# Mutations in a two-helix minibinder against ribosome-binding factor A

The site on ribosome-binding factor A, from a Gammaproteobacteria bacterium, posed a mixed chemical problem: a binder had to cover exposed nonpolar side chains while accommodating the hydroxyls, backbone groups and charges among them.

Target sequence: MPKEYGRNRRVADVIQRELASLIQKYVQDAGSGLITISTIDVSPDLRNARIYVTCMGNQLAKETIINDLNELAGQFRHELAQTSTMRSVPKLDFRFDTALERANHLTSLIDSLHNEKKDGS

Starting 66-residue binder: DLIEIIRIELKAIRALIDRVNEQDRFMRESGIYNDYIRRNFEEMLSELYKQEKKLEKLLKEFEEEQ

The two are predicted to dock like this:
């Protein structure tokens, strides 16, 4: 296996498993709903990880949820260092995944055009 | 191209479905699973599957037209 290909993928897999539990533990009762990690991009030098999340059932605005996660990033990084075999845990940067919102917007837009196309007026 | 845009978004939705199912399995195995988490997970998958079906239907309709 090429070292570079497997190494940052392995780091992303460890973060996926460990971080999902930490996120739910710390924000479960804060009106954030279910937060799901969708994509983790670990930099080639393994120093940075961008964590894309989505949420469902949240009472809080997405921006508030992302700000809260990024405020906790240092604590998450510390906890990952305590429980994983990684001695050098990447810095964490949380962003919102827009795939569901984009799909909702696209299907709604097409439905609107489809109805206009049929009506012809 | 609208057909290509629909395909791209469908692929993104399917990838997200896979990640959500993977996280559900992991959380069940990790012991941090309750009714609140389960219901929010079911809601998220329901919305994702709904969008997947809508995109698949639209893709079929546009491909059949041209």
């Amino acid at each position: 296996m090429p070292k570079e290909y497997g190494r940052n993928r392995r780091v992303a897999d460890v973060i996926q498993r460990e971080l999902a539990s930490l996120i739910q533990k710390y924000v479960q009762d804060a009106g954030s709903g279910l937060i799901t990690i969708s994509t983790i991009d670990v930099s080639p030098d393994l120093r940075n990880a961008r964590i894309y999340v989505t949420c469902m059932g949240n009472q809080l605005a997405k921006e508030t949820i992302i700000n809260d996660l990024n405020e906790l990033a240092g604590q998450f990084r510390h906890e990952l260092a305590q429980t994983s075999t990684m001695r050098s845990v990447p810095k964490l940067d949380f962003r919102f995944d827009t795939a569901l919102e984009r799909a909702n917007h696209l299907t709604s837009l097409i439905d609107s055009l489809h109805n206009e196309k049929k009506d012809g007026s | 191209d609208l057909i290509e845009i629909i395909r791209i978004e469908l692929k993104a939705i399917r990838a997200l479905i896979d990640r959500v199912n993977e996280q559900d399995r992991f959380m069940r195995e990790s012991g941090i699973y309750n009714d609140y988490i389960r219901r929010n997970f079911e809601e998220m998958l329901s919305e994702l599957y709904k969008q997947e079906k809508k995109l698949e239907k639209l893709l079929k309709e546009f491909e059949e037209e041209q």

All structures and outcomes were computed, and none was tested at the bench. Each design was made from, and compared with, the running best, initially the starting binder. Residues belong to the binder unless labelled as the target's.

## F26Q+Y36F+E47S+F62Y

This combination was predicted to impair binding. Q26 lost the phenylalanine's contact with target R17, and Y62 only grazed target I110, which F62 had covered. New packing by F36 on target G33 and S47 on target L100 apparently did not compensate.

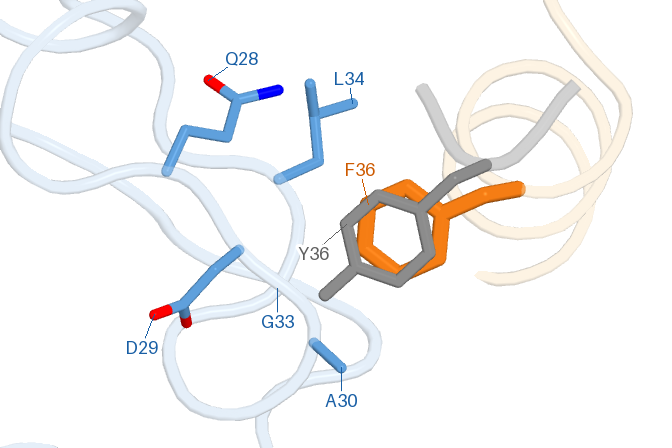
Y36F near target G33 and L34, with the old side chain gray, the new one orange and target residues blue. Here and below, any dashes link polar atoms that lie close in one sampled model; the description keeps to bonds found in a majority of the models.

## I13K+L55R+L58E

Predicted binding fell sharply, and the binder could not be placed reliably. I13 had lain against target L100 and A103, L55 against target T107, and L58 against target T107 and I110. Three charges probably suited this largely nonpolar helix face poorly.

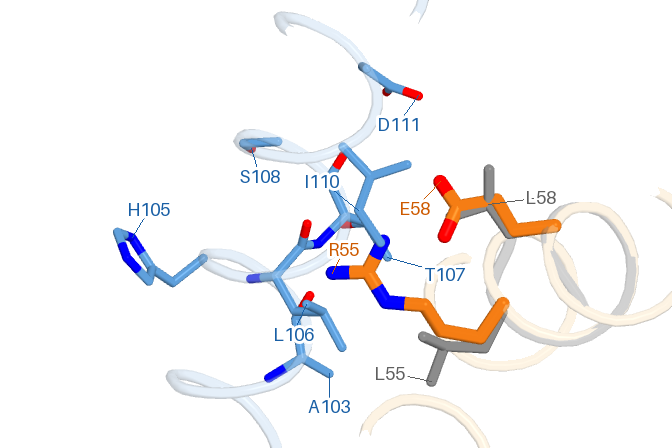
L55R and L58E, laid onto the earlier design's pose, near target T107 and I110.

## A15R+E47Q

The pair was superior by the score and became the running best. R15 brushed target T39, whereas alanine had lacked a steady partner, and Q47 settled onto target L100. A neutral amide may be easier than a carboxylate to hold against leucine.

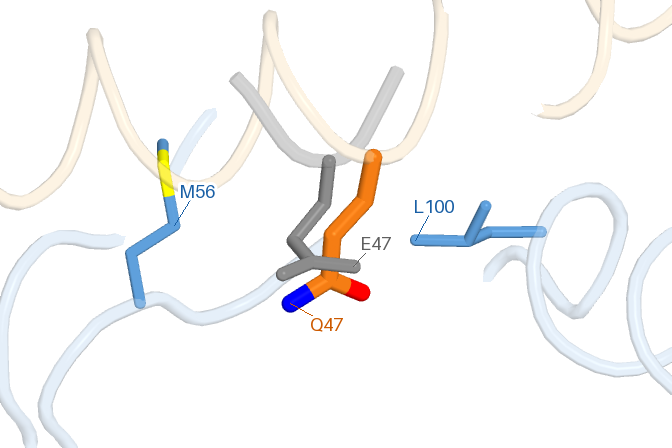
E47Q beside target M56 and L100.

## L16Q+L58R

These mutations reduced predicted binding. In the first helix, Q16 kept target S38 but lost target T54. In the second, R58 retained target I110 and added a salt bridge to target D111 and a hydrogen bond to target H114, so extra polar bonds did not ensure a gain.

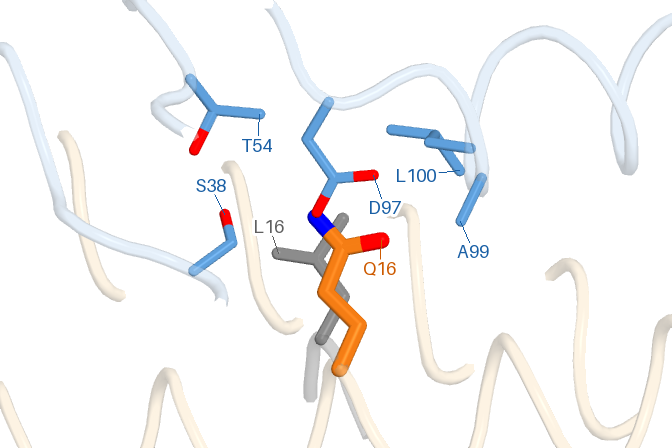
L16Q near target S38, T54 and D97.

## R15Q+M44R

The design was inferior by the score. Q15 lost the faint contact with target T39, while R44 exchanged methionine's packing on target T54 for hydrogen bonds to target T36 and the target L34 backbone. Partly burying a charge against these strands may have cost more than the bonds returned.

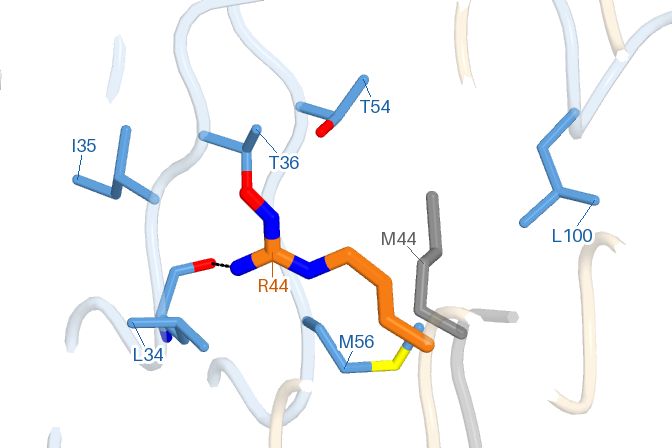
M44R among target L34, T36, T54 and M56.

## S30F

S30F left predicted binding unchanged and was not kept. Neither serine nor phenylalanine, late in the first helix, made lasting contact with the target.

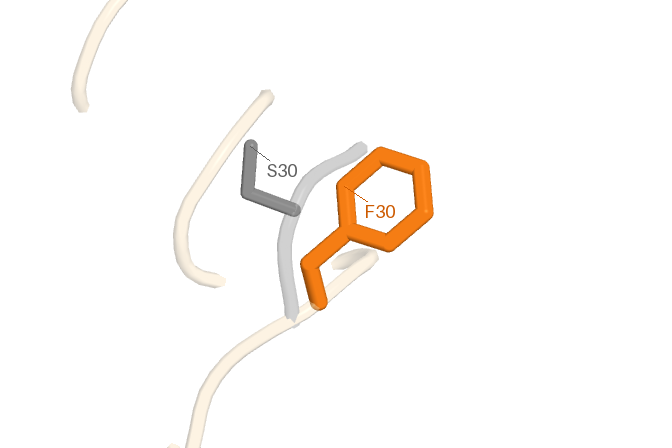
S30F, with no target residue near enough to draw.

## E9R+A12K+I13M+L58I

A large loss of predicted binding followed, with no dependable model of the complex. E9 had formed a salt bridge with target R102, and A12 had sat at that arginine's edge, so two new positive charges plausibly repelled it. Altered packing at positions 13 and 58 could also have contributed.

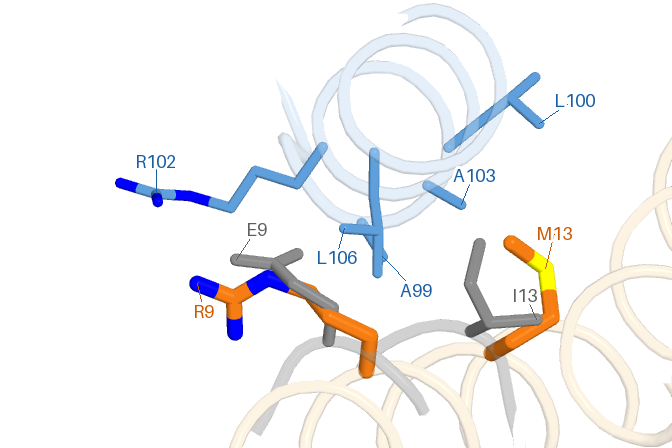
E9R and I13M near target R102, A103 and L106.

## R19G

R19G was predicted to improve binding and was carried forward. Arginine had rested on target S38, whereas glycine only skimmed target Q16, I37 and S38. Elsewhere, binder I37 gained target L34 and Q47 lost target L100. The contacts offered no clear explanation, although removing a bulky cation may have eased the helix's approach to the strand.

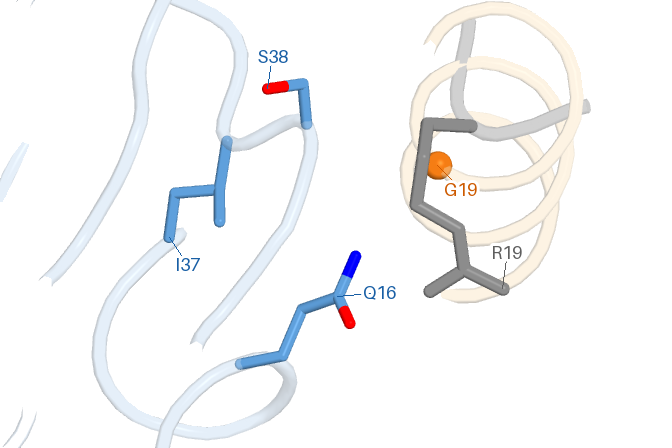
R19G beside target Q16, I37 and S38.

## L2V+E9R+L16R+Q51M

This set was far inferior by the score. R9 replaced the salt bridge to target R102 with a like-charge pairing, M51 gave up hydrogen bonds to target N104 and T107, and V2 lost marginal contacts. R16 formed a salt bridge with target D97, evidently too little to offset the rest.

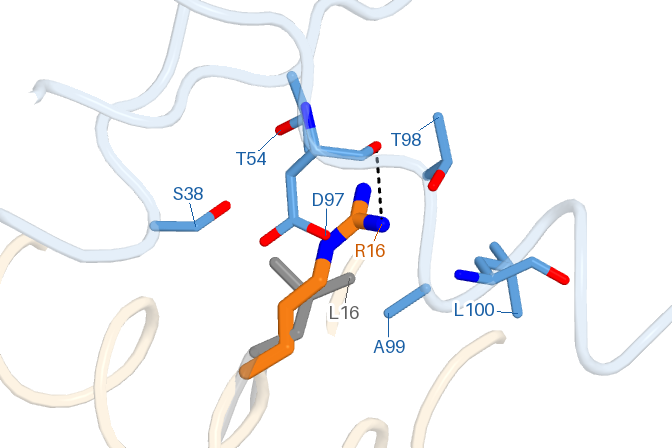
L16R near target S38, T54 and D97.

## L2I+E9Q+F41N+L55V

Predicted binding was greatly reduced, and the binder's position became uncertain. Q9 lacked the charge that had paired with target R102, N41 lacked the ring that had covered target L34, and V55 shortened a side chain facing target T107. Any of these losses could have mattered.

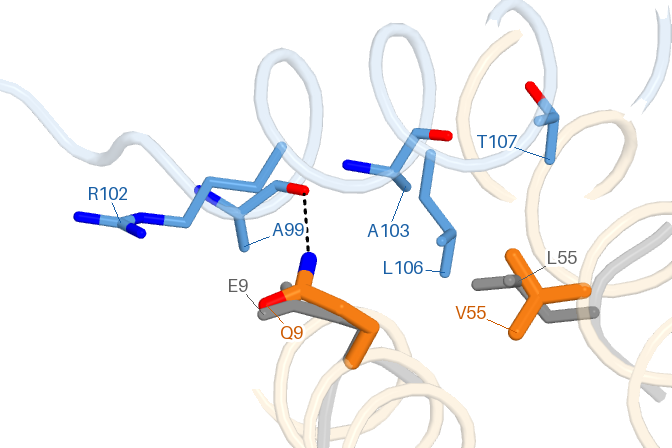
E9Q and L55V near target R102, L106 and T107.

## I6F+E9D+Q51R+L58V

Together these were predicted to impair binding severely, and no trustworthy arrangement emerged. D9 kept its charge but had less reach toward target R102, and R51 replaced an amide bonded to target N104 and T107. Size changes at positions 6 and 58, facing the same target helix, further obscured the cause.

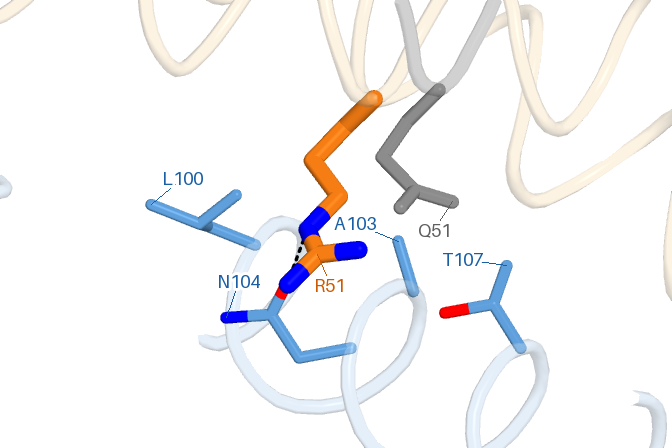
Q51R among target L100, A103, N104 and T107.

## L16T+E22K+N40L

Predicted binding improved, and this design became the running best. T16 stayed on target S38 and hydrogen-bonded to target D97, which leucine's side chain could not do. K22 turned a like-charge pairing with target D13 into a salt bridge, despite lying near target R9. L40 kept asparagine's contacts with target L34 and M56, presumably matching their nonpolar character better. No mutation's share was isolated.

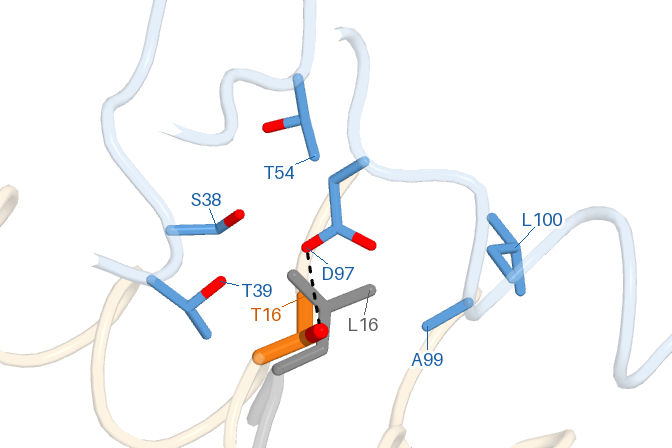
L16T near target S38 and D97.

## I13L+I32H+F62I

The design was about level by the score and was not adopted. L13 preserved contact with target A99 and A103, and H32, in the loop, added a backbone hydrogen bond to target Q24. I62 lost target I110, so gain and loss may have cancelled.

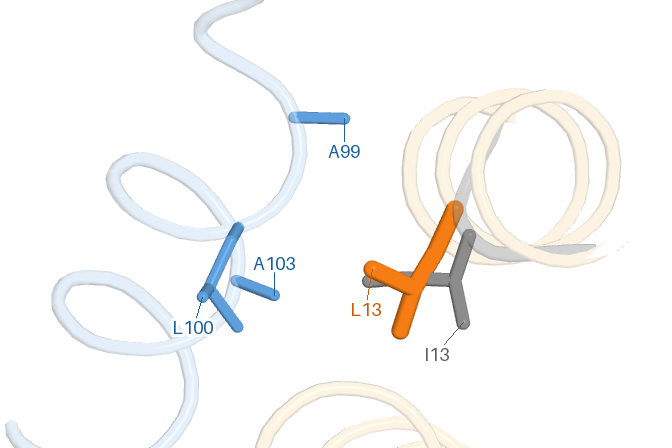
I13L beside target A99, L100 and A103.

## I13V+K54R

Predicted binding was essentially unchanged, and the running best stood. The smaller V13 loosened contact with target A99 and A103, while R54 added a hydrogen bond to target T107 and a salt bridge to target D111, perhaps in compensation.

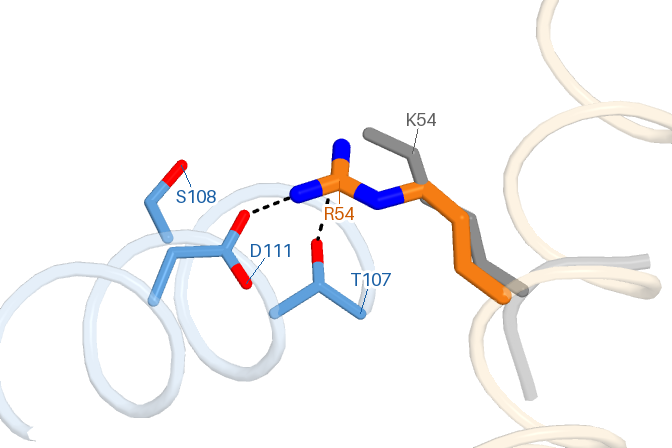
K54R near target T107 and D111.

## I13Y+E29D

This pair was predicted to impair binding strongly. Y13 reached target L100, but Q47 and L48 both lost that residue, suggesting that the ring crowded its neighbours. The shorter D29 also lost glutamate's salt bridge to target R17.

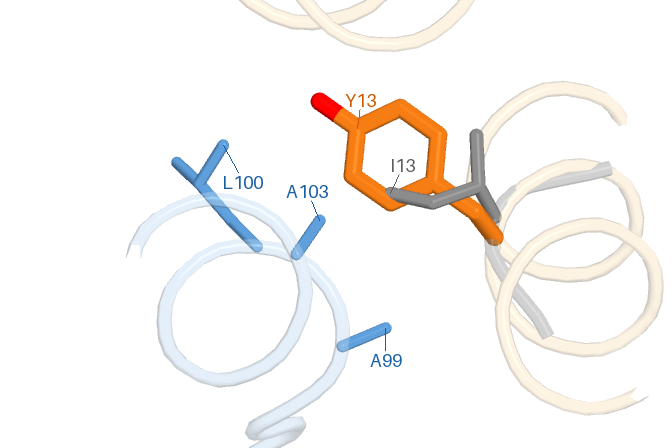
I13Y beside target A99, L100 and A103.

## M27Y+S30F+Q51A+E63L

The combination was superior by the score, and all four mutations were kept. Y27 retained methionine's contact with target L34 while hydrogen-bonding to target Q28 and the target I35 backbone. F30, idle when tried alone, now lay against target R17 and S21, suggesting a dependence on its surroundings. A51 surrendered close packing and a hydrogen bond to target N104, and L63 had no steady partner.

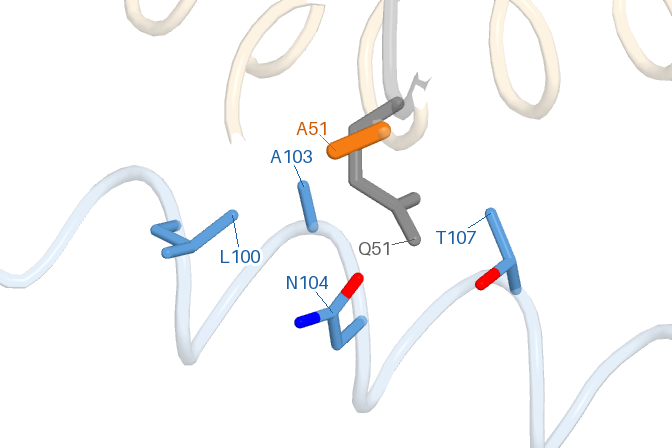
Q51A near target L100, A103 and N104.

## E29D+F62Y

Predicted binding scarcely moved, and neither mutation was retained. Y62 kept target I110 and added a hydrogen bond to target H114. This time D29 preserved the salt bridge to target R17, which pointed tentatively to Y13 as the source of the earlier loss.

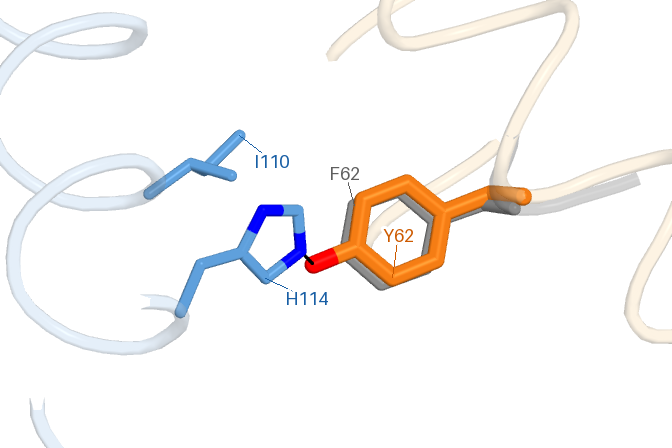
F62Y beside target I110 and H114.

## E9W+E43M+Q47F

These mutations lowered predicted binding. W9 still lay against target R102 and L106 but could not form the salt bridge, a likely cost. M43 kept target M56, and F47 covered target M56 as well as target L100, without a net benefit.

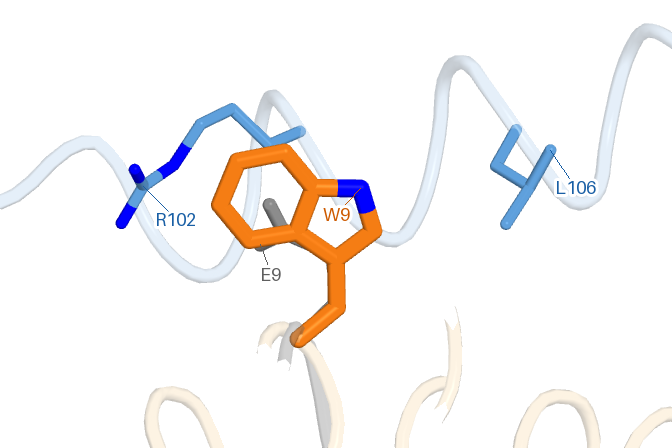
E9W beside target R102 and L106.

## Q23M+I32M

By the score this design roughly tied with the running best, which stayed in place. M23 traded hydrogen bonds to target T36 and the target Q16 backbone for packing on target A20 and T36, seemingly an even exchange. M32 met target Q24 as isoleucine had.

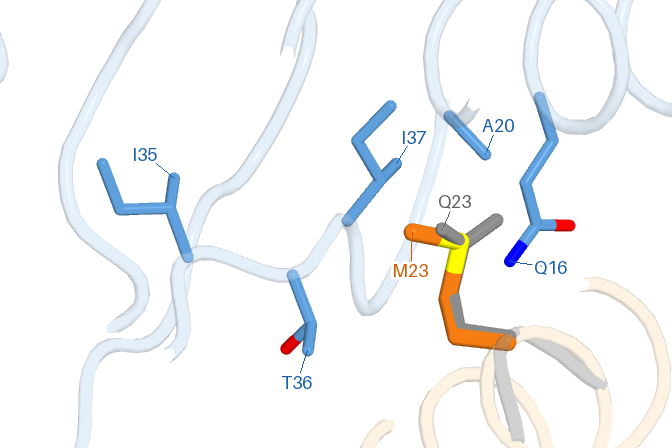
Q23M among target Q16, A20, T36 and I37.

## A15R+L16T+R19G+E22K+M27Y+S30F+N40L+E47Q+Q51A+E63L

The best design overall carried these ten mutations. It was far superior to the start by the score, and its interface was modelled with confidence.

Final sequence: DLIEIIRIELKAIRRTIDGVNKQDRFYREFGIYNDYIRRLFEEMLSQLYKAEKKLEKLLKEFLEEQ

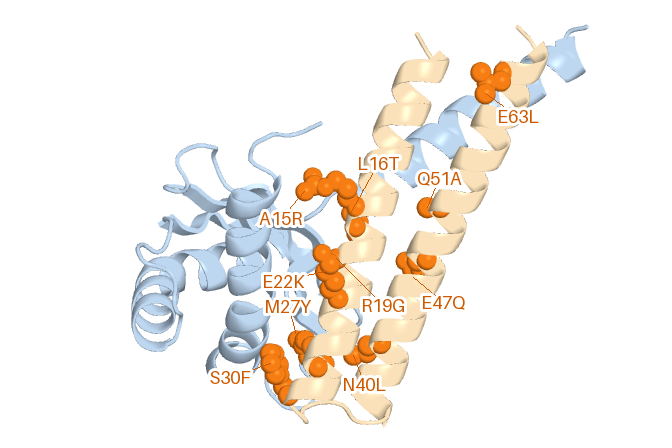
The final complex, with the target pale blue, the binder pale orange and mutated side chains as orange spheres.

## What the predictions favored

Along the target helix from A99 to I110, the predictions favored nonpolar side chains, including binder L48, L55 and L58, and a modest aliphatic residue at position 13. They also favored glutamate at position 9, opposite target R102: every design replacing it fared worse, although each carried other mutations.

Over the target's strands, the favored binder placed hydrophobic L40, F41 and M44 around target L34 and M56, with glycine at position 19, the only improvement isolated to one mutation. Hydroxyls at positions 16 and 27 supplied hydrogen bonds, aromatic F26 and F30 covered target R17, and R15 and E29 paired with target D41 and R17. Position 23 accepted either glutamine or methionine.

The features to avoid, inferred from combined mutations, were positive charge facing target R102, charged replacements at packing positions 13, 44, 55 and 58, a bulky ring at position 13, and polar substitutes for F26 or F41.